The starting design was an antibody Fv directed at a KTSC domain-containing protein from Gammaproteobacteria. Everything said here about structure and binding was computed rather than measured.

Target: MTSLISFNITKTFPMIVSGNSYTISFAENVDEFVIFVSNDSNGKQSKYHFDRDTASDFKHYHDEDLHNQVLEVIRSDIQNGIV

Starting design: VH: EVQLVESGGGLVQPGGSLRLSCAASGFIFRYFPMNWVRQAPGKGLEWVGEIKPLLLLSTTHYAESVKGRFTISRDDSKNSLYLQMNSLKTEDTAVYYCARGDPGLYPSGEDDDRTNPWGQGTTVTVSS VL: DIVMTQTPLSLSVTPGQPASISCKSSQSLVTPNGKNRLNWVLQKPGQSPQRLIYEASNRDSGVPDRFSGSGSGTDFTLKISRVEAEDVGVYYCMQYYSLTTFGQGTKLEIK

Modelled complex:
């Protein structure tokens, strides 16, 4: 009911994992970030959300963009057959 | 259903060591921060520490009362959380609970997993 | 550490009457994005703790609407509009803005 949430796509790029092609899209709204992962062979979509406070805390403590860390998790999840 | 089951409690002398385990099931364990919380007999809840998921670099934080003596670890391949307790003191006597934190990352699905399950607790008694 | 102070520490309530519990933090719990990192937790007799309210005002799934949380910054309140026998237990506020700390607990009893 109040769960209809729209995100603005800010970046789209490919990712190749073990020879398989995926499309990655960064998106956001005022509350959170989302990374969409689409399997180009079958169209299955997965998503990874994190709120802006989590991203800010991560940058503060690790001097790293949480998007980059999440991309590494995505690659690992694909390799392990989860995504 | 989501379940957390603590084990490893027992009687130990001051200065001794004990390792607690928390077995998780019913959710994707590796995405969730995990906490240890204790409750001394007749007292309130006291946070012991946390461990973040690998996404957040598995960073640990501890209450000052246990820092340097307790170590939290996790094994995501076994869906297990651990608390290594060294240099135990009588004031460490408590029921120890594991509890699941809110994830910083939601790797799939449209529904947030907003439950905050706690285990049943395991009792540690530190006594001469 | 952020100190959490609950008042009262004990409450005895006639069934059907309201109850109110105050929680004050030594520092603001508001994140840069406007979220209050404050939960309310209930421990019923003989049971493990359970969360009732997250982010100061949001009820967890399955929590009756007679429970409501309010407040922001350093001052927070949990209200029960009509206390029922099943509401007995100890209520804790819990901050997770910096590390995690609990209030002392408020024991709710039926008069």
């Amino acid at each position: 009911m109040t769960s209809l949430i729209s995100f603005n796509i800010t970046k789209t790029f490919p990712m190749i994992v073990s020879g398989n092609s995926y499309t990655i899209s960064f998106a956001e709204n005022v509350d959170e970030f989302v990374i969409f992962v689409s399997n180009d062979s079958n169209g299955k979509q997965s998503k990874y959300h994190f709120d802006r406070d989590t991203a800010s805390d991560f940058k503060h403590y690790h001097d790293e963009d949480l998007h980059n860390q999440v991309l590494e998790v995505i690659r690992s999840d694909i390799q392990n057959g989860i995504v | 259903e989501v379940q957390l089951v603590e084990s490893g409690g027992g009687l130990v002398q001051p200065g001794g060591s004990l390792r607690l385990s928390c077995a998780a099931s019913g959710f994707i364990f590796r995405y969730f921060p995990m906490n240890w919380v204790r409750q001394a007999p007749g007292k309130g809840l006291e946070w012991v520490g946390e461990i973040k998921p690998l996404l957040l670099l598995s960073t640990t934080h501890y209450a000052e009362s246990v820092k340097g003596r307790f170590t939290i670890s996790r094994d995501d391949s076994k869906n297990s959380l651990y608390l290594q307790m060294n240099s135990l003191k009588t004031e460490d006597t408590a029921v120890y609970y594991c509890a699941r934190g809110d994830p910083g990352l939601y790797p799939s699905g449209e529904d947030d997993d907003r439950t905050n399950p706690w285990g049943q607790g395991t009792t540690v008694t530190v006594s001469s | 550490d952020i100190v959490m102070t609950q008042t009262p520490l004990s409450l005895s309530v006639t069934p059907g009457q309201p109850a109110s519990i105050s929680c004050k933090s030594s520092q603001s719990l508001v994140t840069p994005n406007g979220k209050n990192r404050l939960n309310w937790v209930l421990q019923k007799p003989g049971q493990s703790p359970q969360r009732l309210i997250y982010e100061a005002s949001n009820r967890d799934s399955g929590v009756p609407d007679r429970f409501s949380g309010s407040g922001s910054g350093t001052d927070f309140t949990l209200k029960i509009s009509r206390v029922e026998a099943e509401d007995v237990g100890v209520y804790y506020c819990m901050q997770y803005y910096s590390l995690t700390t609990f209030g002392q607990g408020t024991k709710l009893e039926i008069k």

Binder residues are marked HC (heavy chain) or LC (light chain), and unmarked residues are the target's. Numbering is sequential along each chain.

In CDR-H2, HC L55, HC L56 and HC L57 lay against the target's helices. CDR-H3 met a strand, where HC Y106 paired backbones with H49. HC R30 and HC Y31 reached D77, while CDR-L1 faced D53 and D57. This Fv was the first working design, the reference for each mutant until replaced.

## Mutant 1

In the HC G104L/G109D plus LC T31S mutant, predicted recognition of the target was poorer. Both glycines had grazed H49, and LC T31 had hydrogen-bonded to D53. The mutant could not be placed reliably, so its contacts offered no explanation.

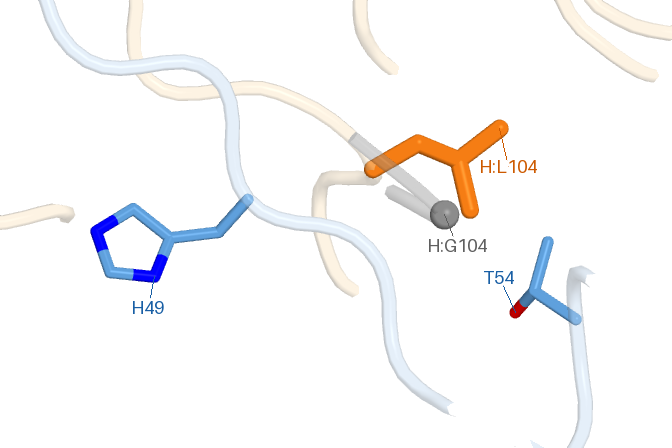
HC G104L near H49 and T54, with the old side chain gray, the new one orange and target residues blue. Throughout, dashed lines are the polar contacts of just the one model drawn; some don't hold up in repeat predictions, and the text doesn't count them.

## Mutant 2

For target binding, HC G104R/P107H was predicted to be neutral. HC R104 hydrogen-bonded to T54 and HC H107 to Y48, replacing marginal contacts, while HC R30 left I82. The cost of desolvating polar groups may have offset the new bonds.

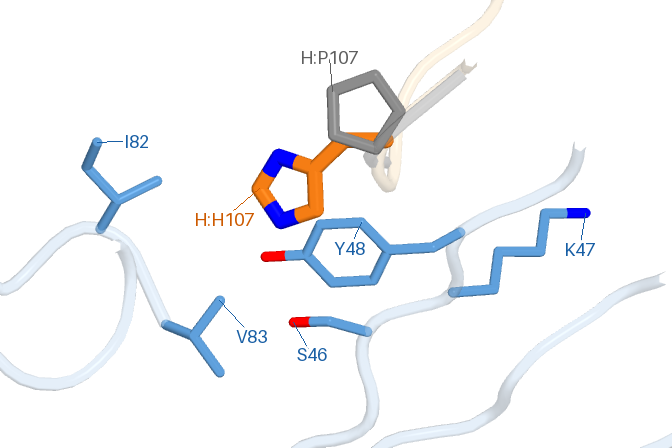
HC P107H with S46, K47, Y48, I82 and V83.

## Mutant 3

LC R37K likely made the binder neither tighter nor looser than the working design. The arginine's salt bridge to D57 disappeared and lysine only brushed D53, while HC T59 gained a hydrogen bond to H62. The bridge therefore seemed dispensable.

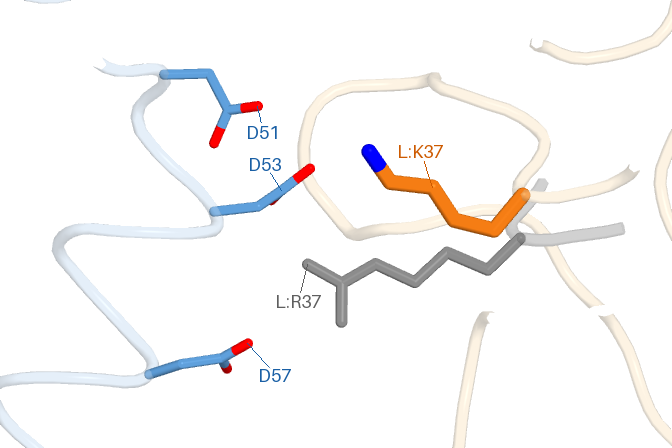
LC R37K near D51, D53 and D57.

## Mutant 4

The HC L55F mutant was predicted to engage the target far more strongly, and became the working design. Leucine had rested on L66, V70 and V73; phenylalanine kept L66 and V73. Its broad, rigid ring probably fitted this hydrophobic helix face better, even though HC L54 lost a backbone hydrogen bond to Q69.

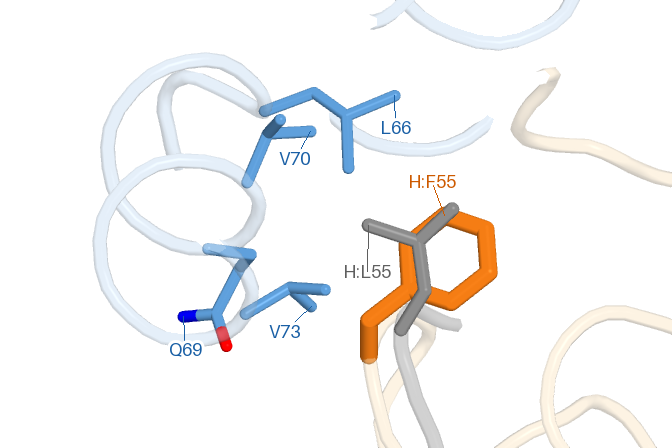
HC L55F beside L66, Q69, V70 and V73.

## Mutant 5

With HC L57V plus LC N33E, predicted recognition was much poorer. HC L57 had leaned on F58 and H62, and LC N33 on R52; the mutant had no dependable placement. Valine's shorter reach or repulsion between glutamate and D53 could have been responsible.

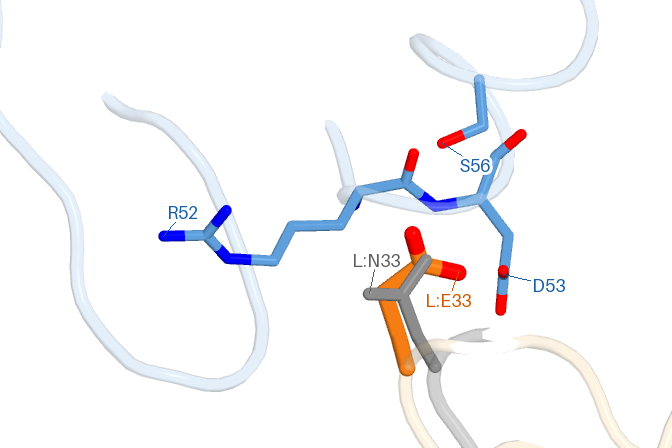
LC N33E, overlaid on the working design's pose, near R52, D53 and S56.

## Mutant 6

As far as modelled binding went, HC F55T/T59I/L105M was highly detrimental. HC T55 kept V73 but lost L66, HC I59 could not hydrogen-bond to H62, and HC M105 lost Y48. Thinner hydrophobic packing plausibly contributed, though the mutations were not separated here.

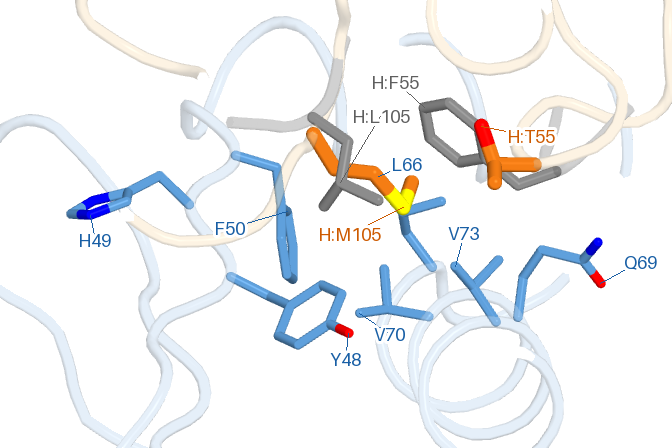
HC F55T/L105M among Y48, F50, L66, V70 and V73.

## Mutant 7

HC S108Y plus LC R37H was expected to give a looser binder. HC Y108 retained serine's backbone hydrogen bond with K47 but not its packing, and LC H37 lost the D57 salt bridge. Since lysine had lost that bridge harmlessly, suspicion leaned toward the bulky tyrosine, without clearing histidine.

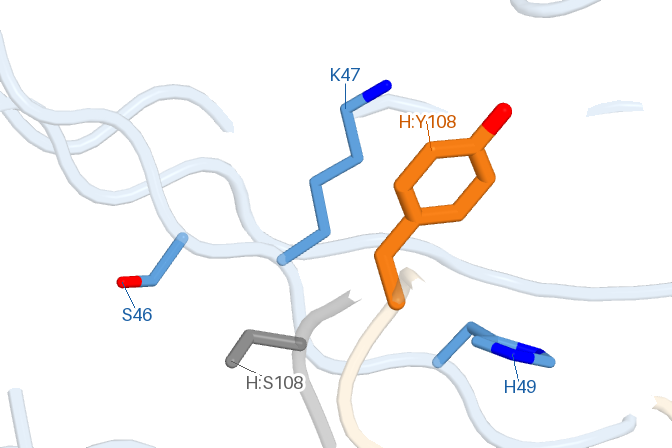
HC S108Y alongside S46, K47 and H49.

## Mutant 8

The HC Y31M/G104Y/P107L mutant engaged the target more strongly in the predictions and became the working design. HC M31 traded a hydrogen bond to D77 for contact with V73. HC Y104 settled against T54, which glycine had only skimmed, and HC L107 added V83 to proline's contact with Y48. The LC R37 salt bridge moved from D57 to D53. Fuller packing probably explained the joint gain.

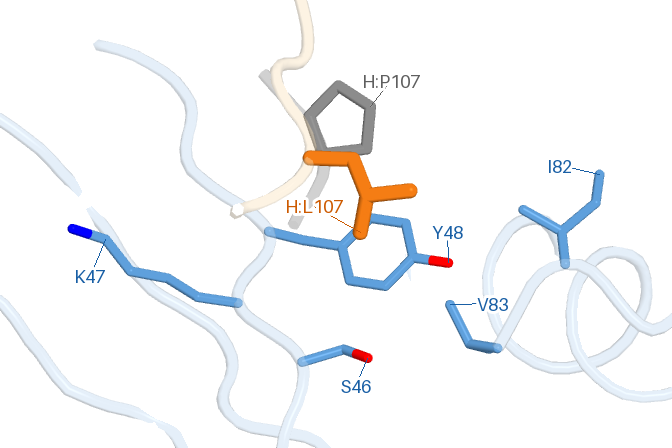
HC P107L with S46, K47, Y48, I82 and V83.

## Mutant 9

In the HC T59I mutant, computed recognition was far poorer. Threonine had only brushed H62 in this working design, and isoleucine made no lasting contact. The binder shifted, separating HC F55 from L66, HC L56 from F58 and HC Y104 from T54, despite new contacts elsewhere. Threonine may have helped position CDR-H2.

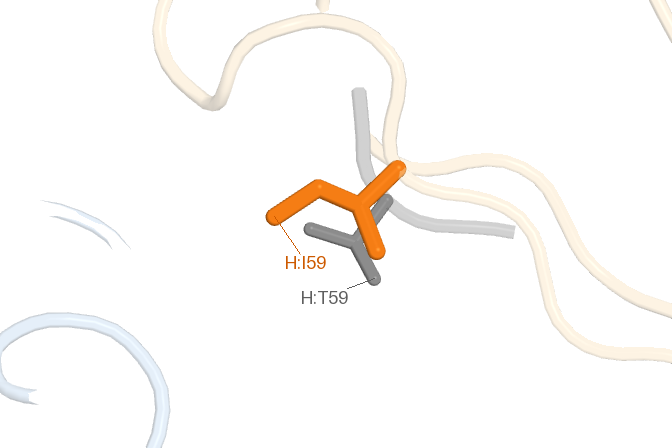
HC T59I, with the earlier binder overlaid on the new pose and no target residue near enough to draw.

## Mutant 10

For predicted binding, HC F55N/Y106E/S108Y was severely detrimental. The original residues had covered L66 and V73 and paired with H49 and K47; no trustworthy pose emerged afterward. Polar asparagine probably suited the hydrophobic patch poorly, but either CDR-H3 mutation could also have contributed.

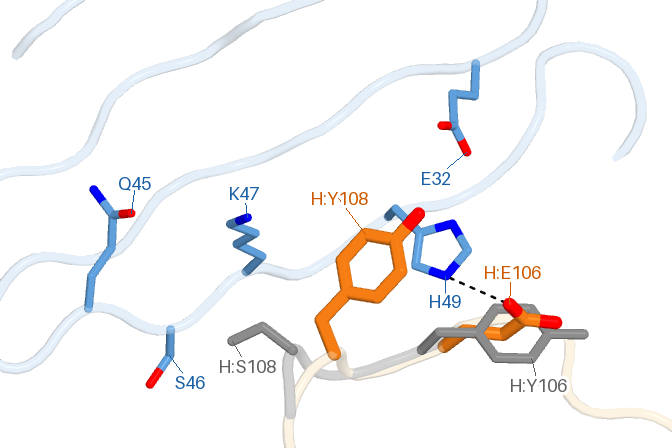
HC Y106E/S108Y near E32, Q45, S46, K47 and H49.

## Mutant 11

HC Y106A was predicted to loosen binding. Alanine preserved the backbone hydrogen bond with H49 but lost the ring's packing against it, and HC S108 lost a hydrogen bond to the K47 backbone. The side chain thus appeared to matter beyond the backbone pairing.

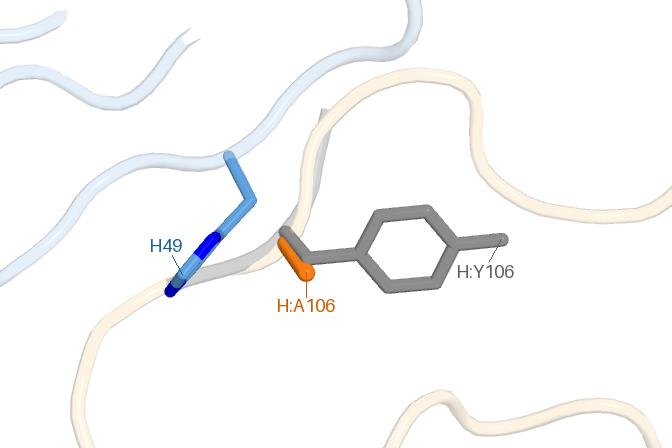
HC Y106A beside H49.

## Mutant 12

The HC M31Y mutant was modelled as engaging the target about as strongly as the working design. Restoring tyrosine exchanged V73 packing for the D77 hydrogen bond. Methionine was retained, but the tie suggested that mutant 8 owed its gain to HC G104Y, HC P107L or both.

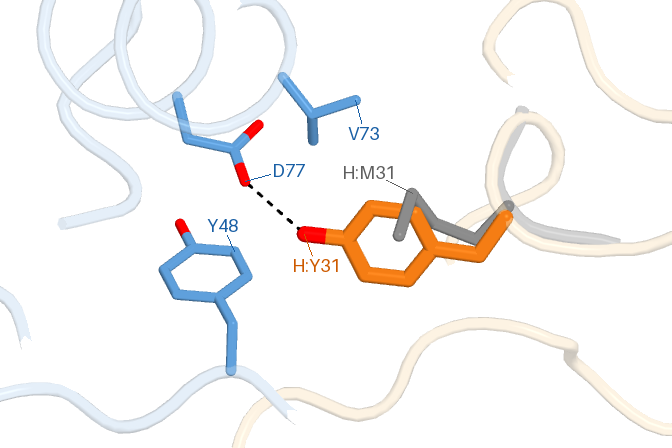
HC M31Y near Y48, V73 and D77.

## Mutant 13

With HC R30L/T59N, predicted recognition was much poorer. HC L30 lost the D77 salt bridge, while HC N59, like threonine, hardly reached H62. Either mutation could have mattered, although mutant 9 had already shown HC position 59 to be sensitive.

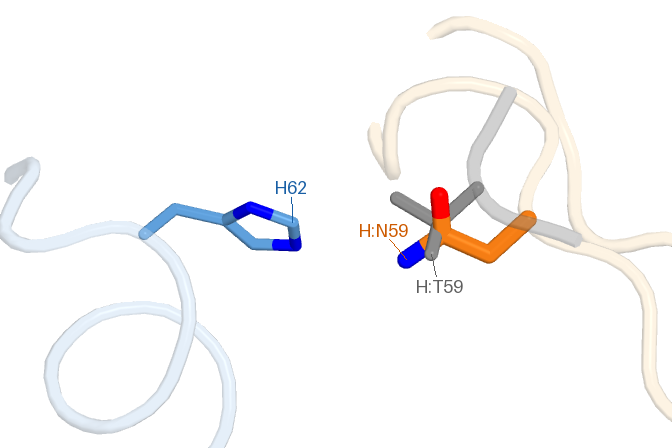
HC T59N beside H62.

## Mutant 14

As far as computed binding went, HC L57G was highly detrimental. Glycine surrendered leucine's packing against F58 and H62; HC L56 also left L66, and the LC R37 bridge to D53 broke. Lost hydrophobic surface and a more flexible loop were both plausible causes.

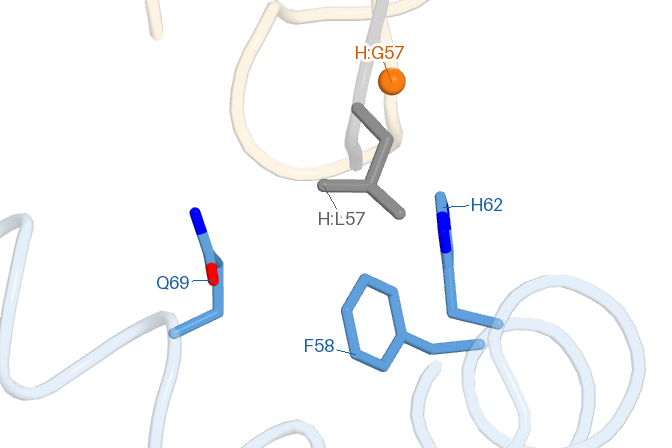
HC L57G with F58, H62 and Q69.

## Mutant 15

HC R30T plus LC N33T was predicted to make a tighter binder, and both mutations were kept. HC T30 gave up the D77 salt bridge and found no steady partner. LC T33 preserved asparagine's packing and backbone hydrogen bond with D53 and added side-chain hydrogen bonding, which may have outweighed that loss. Neither mutation was tried alone.

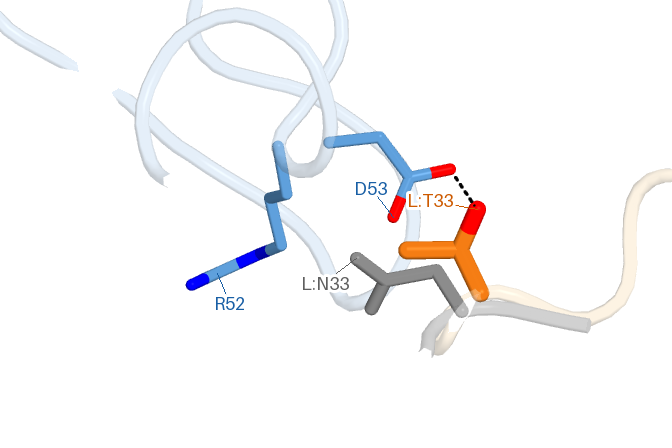
LC N33T beside R52 and D53.

## The final design

Mutant 15 was the best overall, with a confidently modelled interface and far better predicted binding than the start. It carried HC R30T/Y31M/L55F/G104Y/P107L and LC N33T.

Final design: VH: EVQLVESGGGLVQPGGSLRLSCAASGFIFTMFPMNWVRQAPGKGLEWVGEIKPLFLLSTTHYAESVKGRFTISRDDSKNSLYLQMNSLKTEDTAVYYCARGDPYLYLSGEDDDRTNPWGQGTTVTVSS VL: DIVMTQTPLSLSVTPGQPASISCKSSQSLVTPTGKNRLNWVLQKPGQSPQRLIYEASNRDSGVPDRFSGSGSGTDFTLKISRVEAEDVGVYYCMQYYSLTTFGQGTKLEIK

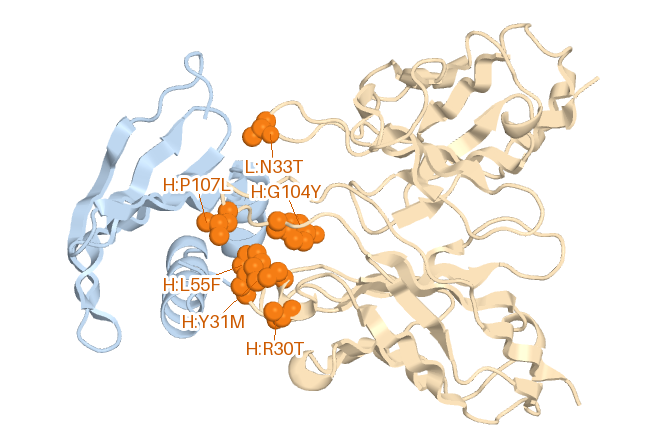
The final complex, with the target pale blue, the binder pale orange and side chains differing from the start as orange spheres.

## What the target wanted

The predictions favored substantial hydrophobic side chains against the helices, above all phenylalanine at HC 55 for L66 and V73, and leucine at HC 57 for F58 and H62. HC L105 spanned strand and helix, while HC Y106 and HC S108 paired with the strand's backbone, the tyrosine ring also covering H49. Tyrosine at HC 104, leucine at HC 107 and a small hydrogen-bonding threonine at LC 33, facing D53, were favored too, though only in combinations.

The predictions argued against trimming HC L57 or HC Y106, or replacing HC T59 despite its modest contact. Less certainly, they disfavored bulk at HC 108 and negative charge near D53. The salt bridges to D57 and D77 appeared expendable, and HC 31 accepted either methionine or tyrosine.